Client: The target is a DUF6916 domain-containing protein from Ensifer, and the binder is an antibody Fv. What is the site like?

Target: MELLTLQNFAGCVGQAFDLSLGESTVPLTLAEASPGTTQILPGMRRAPFSLVFRSSSAIVLPQQIYRLRNASLGALEIFLVPVARDKQGIVYQAVFN

Starting design: VH: QVQLQQSGSEMARPGASVKLPCKASGDSLDDFTIHWVKQRHGHGPEWIGNIIIGYDLKNYAEKFKNKVTLTVDRSSRTVYMHLSRLTSEDSAVYYCTRNDYFGSLYYWGQGTSLTVSS VL: DILMTQTPLSLPVSLGDQASISCRSSQNRVVLNQPQLLEWYLQRPGQSPKLLIYKVSNRASGVPDRFSGSGSGTDFTLKISRVEAEDLGIYYCFQIGRDPYTFGGGTKLEIK

This is the structural model for those sequences.
Amino acid sequence: MELLTLQNFAGCVGQAFDLSLGESTVPLTLAEASPGTTQILPGMRRAPFSLVFRSSSAIVLPQQIYRLRNASLGALEIFLVPVARDKQGIVYQAVFN
Amino acid sequence: QVQLQQSGSEMARPGASVKLPCKASGDSLDDFTIHWVKQRHGHGPEWIGNIIIGYDLKNYAEKFKNKVTLTVDRSSRTVYMHLSRLTSEDSAVYYCTRNDYFGSLYYWGQGTSLTVSS
Amino acid sequence: DILMTQTPLSLPVSLGDQASISCRSSQNRVVLNQPQLLEWYLQRPGQSPKLLIYKVSNRASGVPDRFSGSGSGTDFTLKISRVEAEDLGIYYCFQIGRDPYTFGGGTKLEIK
């Protein structure tokens, strides 16, 4: 498996990433893919970046690893953290270092 | 004001089962997750598992998978932790705790002290 | 399981001192992404744990700015710039990078 980078996700902004939750599917939209705010440090295997996903559900999912599926990238396991709630739902962040 | 109300003390005999309540007040229970934490006297806390209430989805640490069952009664706004086949190793304080919008365990109950002895 | 090792186990201080508590995780890798998601909790005598720091360095609501968190990889630090009496108790780090989530063994901050 190749190491995924910001560029792999940048092409998927606006696309659905379907989160499997038991027998339910929770659609997330990739809203942003941005370079990380951290300086590149010795020993890093890739430049840091972060992703922002949005869900229209009112339910705040706990921070944990989730299985996501995207048409371009396939099946992924990503650690998501809820970081905000707004009028459009819940905002999640994934940080890659 | 979000509050998590737990019973103060529970006593049980080895081999029995017990059902520990965590009653939520304040905002909507269904939008959040309740986590449970065990803390034996003189030891650090230990994460047991959680229930994602809106999806009725339960997650357990492997160590507790055959000991613990989580349930919710929405009409009473109460999550229950069921402990089975009790031993002296189950004697501990059990906390329920709830996430905030940032996913962190900000709200804590005061804990239930469970004593298992013959 | 990820082991969280805190040092020191006991940290005697005088009021007004700076205090520094370290936490090291046994591994850094989780899955596709590796968030630096570490939290710090204070448990005062007879009380439930109280969240102090989330996401390594963010103070929880109501936490004074004398508390700061830092670190990356496997090494994390909580600092208290001027210890006050209400800061005494046991500090725990907590990792959420891999199931089961694990707490450190604790650091007791106490008066000399």
């Amino acid at each position: 498996m190749e190491l995924l980078t910001l560029q792999n996700f940048a092409g998927c902004v606006g696309q659905a990433f379907d989160l499997s939750l038991g027998e339910s599917t929770v659609p997330l939209t990739l809203a942003e893919a941005s370079p990380g705010t951290t300086q590149i440090l010795p020993g890093m295997r890739r430049a840091p970046f972060s992703l922002v996903f949005r869900s229209s559900s009112a339910i705040v999912l706990p921070q944990q690893i989730y299985r996501l599926r995207n048409a371009s990238l396939g099946a992924l396991e990503i650690f998501l953290v809820p970081v905000a709630r707004d009028k459009q739902g819940i905002v999640y962040q994934a940080v890659f270092n | 004001q979000v509050q998590l109300q737990q019973s103060g003390s529970e006593m049980a005999r080895p081999g029995a089962s017990v059902k520990l309540p965590c009653k939520a007040s304040g905002d909507s229970l269904d939008d959040f997750t309740i986590h449970w934490v065990k803390q034996r006297h003189g030891h650090g806390p230990e994460w047991i598992g959680n229930i994602i209430i809106g999806y009725d989805l339960k997650n357990y640490a492997e160590k507790f998978k055959n000991k613990v069952t989580l349930t919710v009664d929405r009409s009473s706004r109460t999550v229950y932790m069921h402990l089975s086949r009790l031993t002296s190793e189950d004697s501990a304080v059990y906390y329920c705790t709830r996430n905030d919008y940032f996913g962190s365990l900000y709200y804590w109950g005061q804990g239930t002290s469970l004593t298992v002895s013959s | 399981d990820i082991l969280m090792t805190q040092t020191p186990l006991s940290l005697p201080v005088s009021l007004g001192d700076q205090a520094s508590i370290s936490c090291r995780s046994s591994q850094n890798r989780v899955v596709l992404n590796q968030p630096q998601l570490l939290e710090w909790y204070l448990q005062r005598p007879g009380q439930s744990p109280k969240l102090l720091i989330y996401k390594v360095s963010n103070r929880a609501s109501g936490v004074p700015d004398r508390f700061s968190g830092s670190g990356s990889g496997t090494d994390f630090t909580l600092k208290i710039s001027r210890v006050e009496a209400e800061d005494l108790g046991i500090y725990y780090c907590f990792q959420i990078g891999r199931d089961p989530y694990t707490f450190g063994g604790g650091t007791k901050l106490e008066i000399k």

Consultant: It spans strands and loops, mixing hydrophobic side chains with polar and charged ones. All structures here are computed, so every binding effect is a prediction rather than a measurement. Numbering is sequential along each chain. Binder residues carry VH or VL, and unprefixed residues are the target's.

Client: Are VH N50S, Y55N and Y101F together likely to reinforce the interaction?

Consultant: No, they likely undermine it badly. VH Y55 lies against L21, S24, V26, I59 and L61 and hydrogen-bonds to S57, whereas asparagine keeps only I59. VH F101 gains contact with P82 through A84 but loses the hydrogen bond to R85, and VH position 50 was marginal already. Uncovering the hydrophobic patch is a plausible cause, though the edits aren't separated.

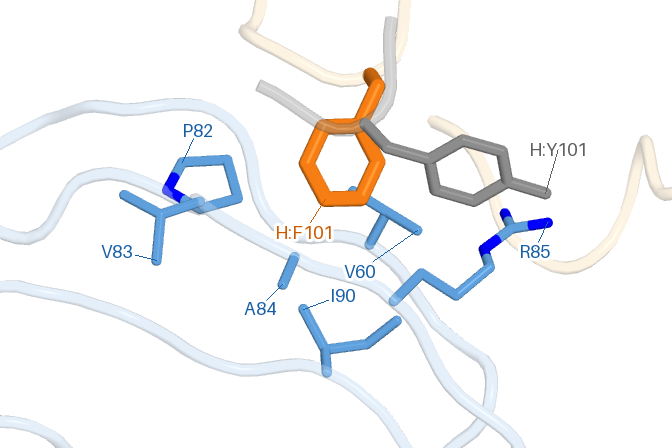
VH Y101F beside V60, P82, V83, A84 and R85, with the old side chain gray, the new one orange and target residues blue. Here and below, any dashes link polar atoms that lie close in one sampled model; the text counts only contacts that most of the models share.

Client: Which direction does affinity move with VH Y55W alone?

Consultant: Downward, by prediction. Tryptophan keeps most of the patch but loses L61 and the S57 hydrogen bond, suggesting that the larger ring fits less well in this setting. The starting design stays.

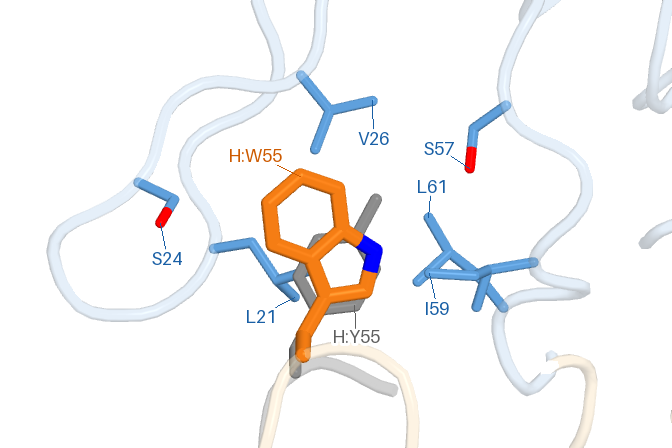
VH Y55W among L21, S24, V26, S57, I59 and L61.

Client: Is weaker binding predicted with VL P35V?

Consultant: No, better binding is predicted. In CDR-L1, valine keeps proline's contact with F79 and adds V95. That wider hydrophobic coverage may outweigh the lost hydrogen bonds from VL E39 to Q63 and VL K55 to Q93. This becomes the best design so far.

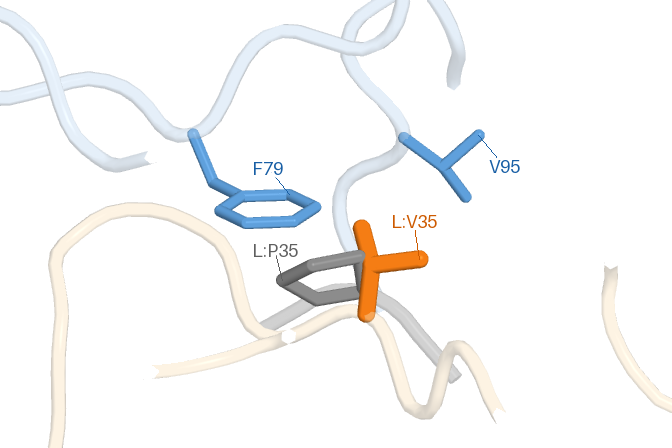
VL P35V beside F79 and V95.

Client: How does adding VH I52M and VL G97V alter recognition?

Consultant: Predicted recognition worsens. Methionine keeps P62 and reaches L21, while valine only grazes I65. Elsewhere, VH D31 loses A58 and VH Y55 loses S24, so the new side chains may disturb their neighbours. Neither edit is kept.

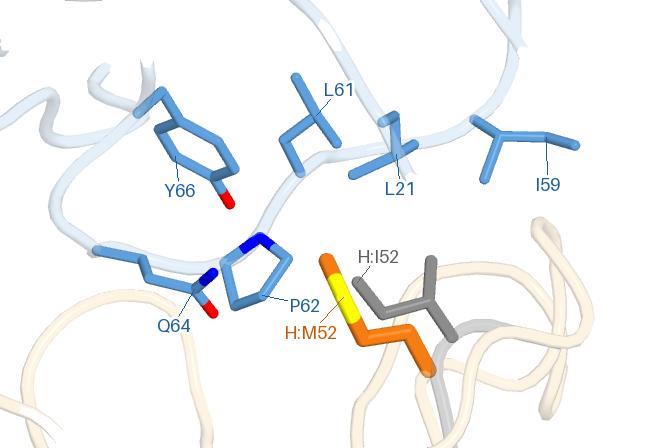
VH I52M near L21, I59, L61 and P62.

Client: Does a variant with VH S104L and VL N33I bind more tightly than the best design so far?

Consultant: No, modelled binding is weaker. VH position 104 has no lasting contact either way. VL N33 hydrogen-bonds to the backbone of F79 and V95 while nestling against I78, F79 and F96. Isoleucine has no amide to make those bonds and touches only F79, which probably explains the drop.

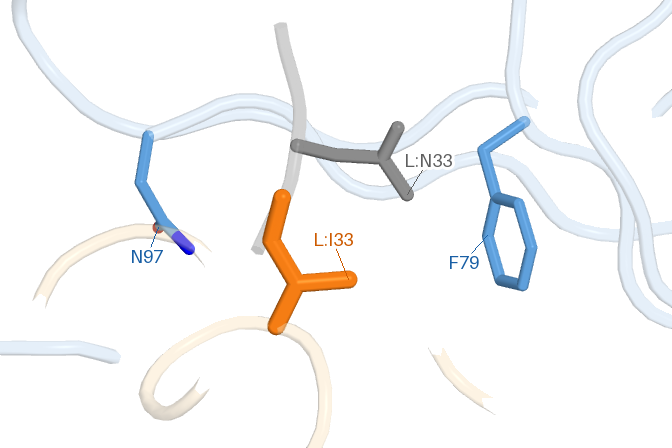
VL N33I near F79 and N97, with the old binder laid onto the new pose.

Client: What happens if we go with VH D31M and G54V?

Consultant: Binding is predicted to get much weaker. Methionine retains the backbone hydrogen bond with V60 but loses A58. Valine settles against I59, while neighbouring VH Y55 loses I59 and L61. A side chain in place of glycine may push that ring off part of its patch.

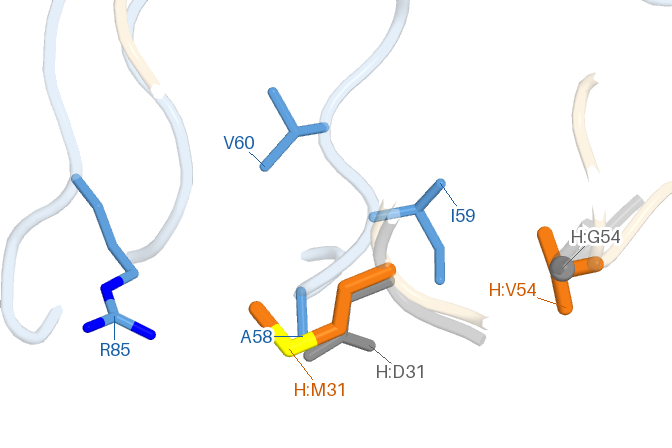
VH D31M and G54V beside A58, I59, V60 and R85.

Client: Is VL V30I likely to reinforce the interaction?

Consultant: No, it likely undermines it. Neither side chain touches the target consistently here. Elsewhere, some hydrogen bonds return while VL Y101 loses its bond to the Q63 backbone. These mixed changes don't explain the result.

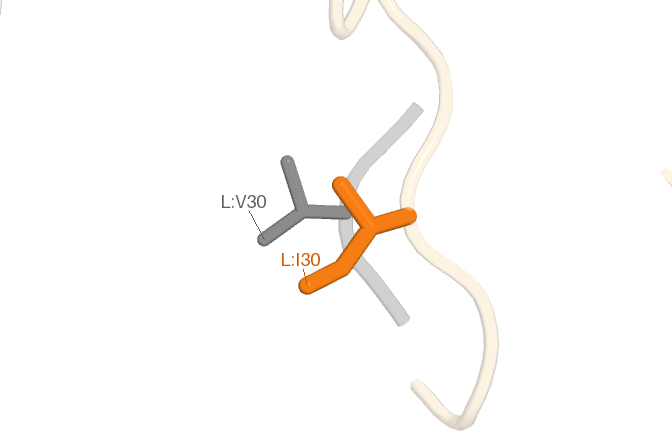
VL V30I, with no target residue close enough to draw.

Client: Which way does affinity move with VH D31E and VL E39T?

Consultant: Predicted affinity stays about level. Glutamate preserves the A58 and V60 contacts and forms a salt bridge with R85, while threonine gives up only a faint touch on Q63. Losses elsewhere, including VL V35 against F79, may offset the bridge. The edits aren't carried forward.

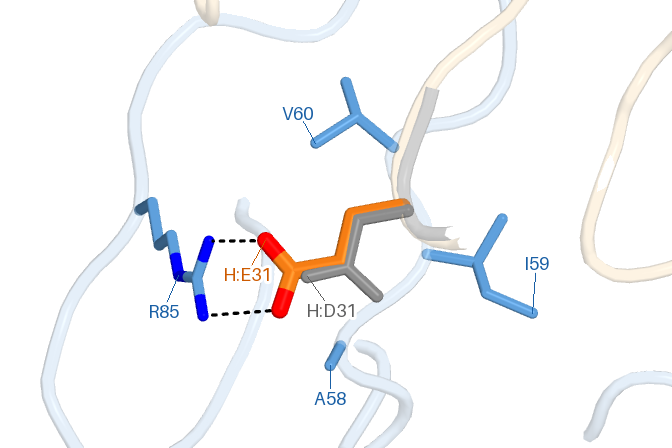
VH D31E beside A58, I59, V60 and R85.

Client: Is weaker binding expected with VH Y101D and VL L37M?

Consultant: No, comparable binding is expected. In CDR-H3, aspartate trades tyrosine's V60 contact and R85 hydrogen bond for a salt bridge to R85. Methionine keeps F79 and V81 and adds Q63. Charge pairing may compensate for the missing ring, but the best design so far stands.

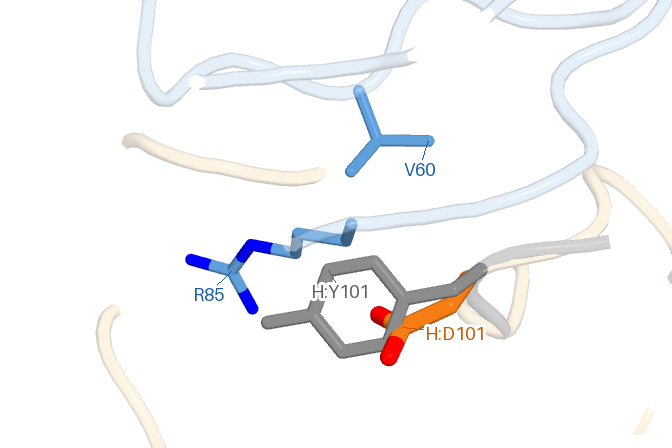
VH Y101D beside V60 and R85.

Client: How do VH N50I, VH Y101F and VL N33M alter recognition?

Consultant: It worsens sharply in the prediction. VH position 50 still only skims P62. Phenylalanine again exchanges the R85 hydrogen bond for broader contact, and methionine forfeits the bonds to the F79 and V95 backbone. VH D31 also loses its backbone bond with V60, so the damage may come from losing polar anchors on both chains.

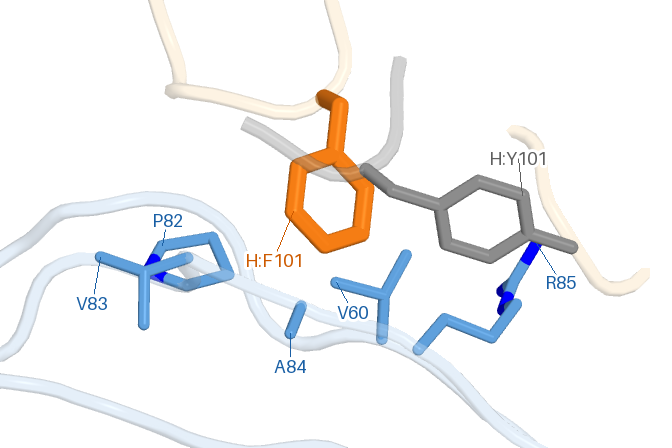
VH Y101F against V60, P82, V83, A84 and R85.

Client: Does a variant with VH D31I and F32G bind more tightly?

Consultant: No, predicted binding is weaker. Isoleucine touches V60 but lacks the earlier backbone bond, and glycine removes the ring that rested on V60. The binder shifts, and VH Y101 no longer leans on R85. This part of CDR-H1 may help steady the pose.

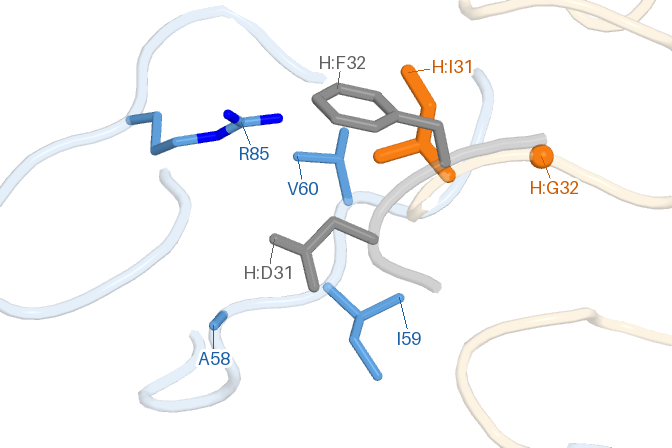
VH D31I and F32G near A58, I59, V60 and R85.

Client: What happens with VH G103N and VL N33F?

Consultant: Computed binding gets weaker. VH position 103 loses its glancing contact with Q63 and P82, and phenylalanine retains only F79, without hydrogen bonds. Every hydrophobic replacement tried for VL N33 loses those bonds and fares worse, which points to the amide, although each comes with other edits.

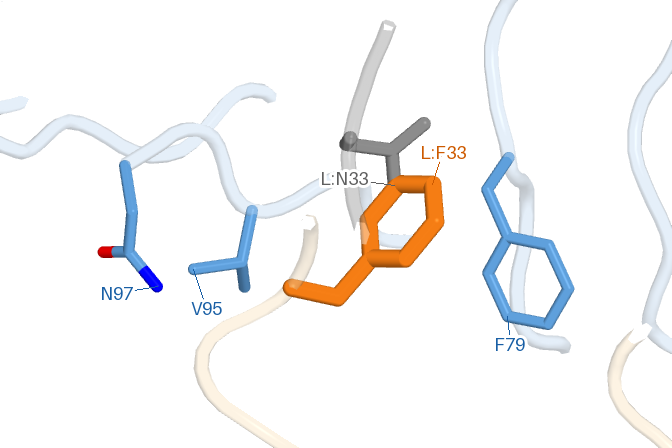
VL N33F near F79, V95 and N97, with the old binder laid onto the new pose.

Client: Are VH Y55V, VH Y101H and VL G97S likely to reinforce the interaction?

Consultant: No, it is likely undermined. Valine reaches only L21 of the patch tyrosine covered, histidine merely brushes V60, P82 and R85, and serine stays peripheral. As in the first step, a small residue at VH position 55 seems unable to span the patch.

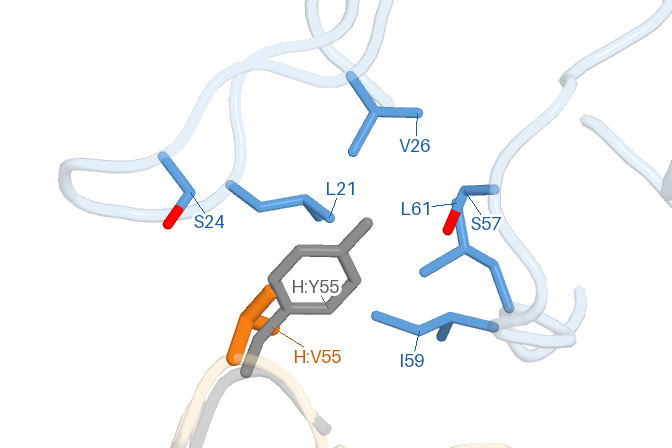
VH Y55V among L21, S24, V26, I59 and L61.

Client: Which direction does affinity move with VH G54N?

Consultant: Steeply downward, by prediction. Asparagine presses against I59, which glycine hardly reached, and VH Y55 loses L61, as it did with valine next door. Since this edit comes alone, the position itself matters, perhaps because CDR-H2 needs glycine's small size or backbone freedom.

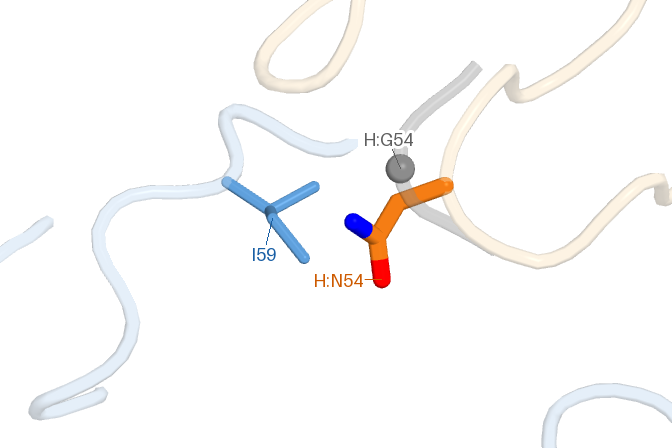
VH G54N beside I59.

Client: Is weaker binding predicted with VH Y55W, VL L32A and VL D99R?

Consultant: No, better binding is predicted, and this becomes the best design so far. The pose shifts, and tryptophan now covers L21, V26, S57, I59 and L61. Alanine gives up leucine's contacts with L4, R46, L76 and I78, but keeps F96 and forms a backbone hydrogen bond with E77. VL R99 makes no stable contact.

Elsewhere, VL R29 gains a salt bridge to E77, while VH D31 loses its backbone bond with V60. Tryptophan alone was unfavourable earlier, so its fit may depend on the new pose. No single edit can take the credit.

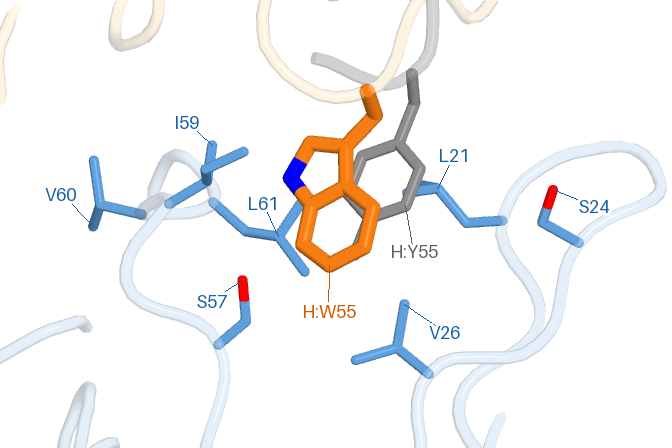
VH Y55W among L21, V26, S57, I59, V60 and L61.

Client: How does adding VH I52Q and Y101W alter recognition?

Consultant: Predicted recognition improves, and both edits are kept. In this pose VH I52 has no lasting contact, whereas glutamine lightly touches L21, L61 and P62. VH position 101 exchanges a backbone hydrogen bond to Q63 for tryptophan resting on P82. Aromatic rings pair well with proline, but either edit could be responsible.

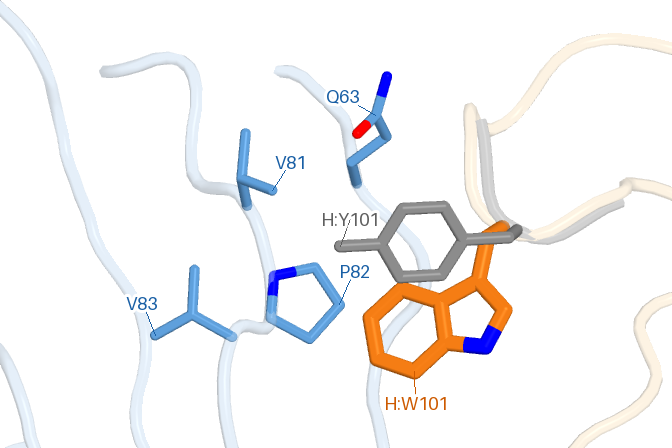
VH Y101W near Q63, V81, P82 and V83.

Client: Does the VH W101F variant bind more tightly?

Consultant: No, predicted binding is essentially unchanged, so tryptophan stays. The smaller ring only grazes Q63 and P82, suggesting that close contact with P82 isn't essential to the previous step's gain.

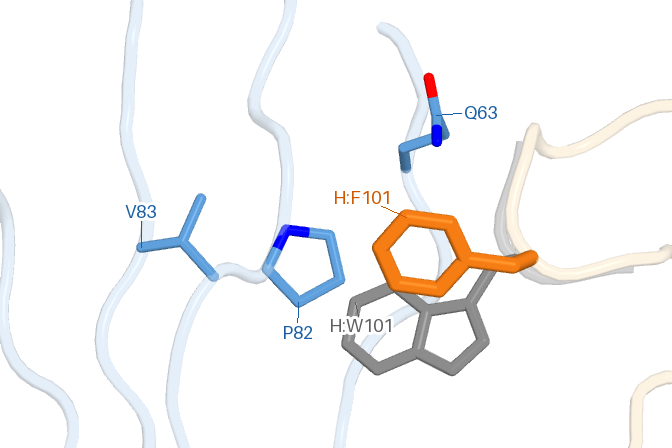
VH W101F near Q63, P82 and V83.

Client: Which design is best overall?

Consultant: The one carrying VH I52Q, Y55W and Y101W with VL L32A, P35V and D99R. It is predicted to bind far better than the start, and its interface is modelled with confidence.

Final design: VH: QVQLQQSGSEMARPGASVKLPCKASGDSLDDFTIHWVKQRHGHGPEWIGNIQIGWDLKNYAEKFKNKVTLTVDRSSRTVYMHLSRLTSEDSAVYYCTRNDWFGSLYYWGQGTSLTVSS VL: DILMTQTPLSLPVSLGDQASISCRSSQNRVVANQVQLLEWYLQRPGQSPKLLIYKVSNRASGVPDRFSGSGSGTDFTLKISRVEAEDLGIYYCFQIGRRPYTFGGGTKLEIK

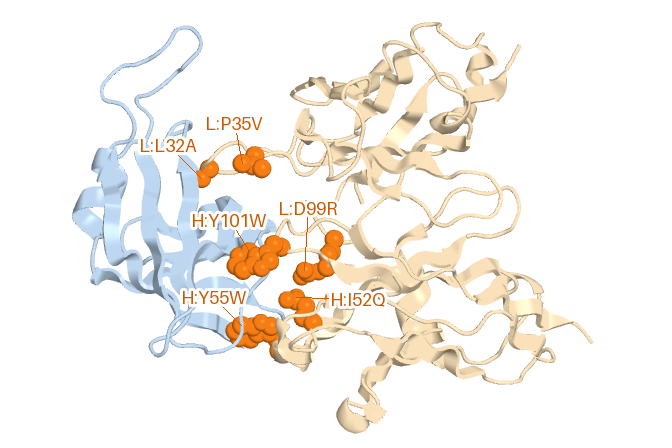
The final complex, with the target pale blue, the binder pale orange and side chains that differ from the start as orange spheres.

Client: What does this target want from a binder?

Consultant: The predictions favor a large aromatic at VH position 55 over L21, V26, I59 and L61, with glycine before it. Whether tyrosine or tryptophan suits seems to depend on the surrounding design.

In CDR-L1, they favor VL N33 bonding to the F79 and V95 backbone, with hydrophobic VL V35 and VL L37 against F79. In the final pose, small VL A32 and positive VL R29 engage E77, while acidic VH D31 pairs with R85. VH position 101 accepts tryptophan or phenylalanine near P82.

They argue most directly against replacing VH G54. From combined edits, they also discourage shrinking VH position 55 or making VL position 33 hydrophobic.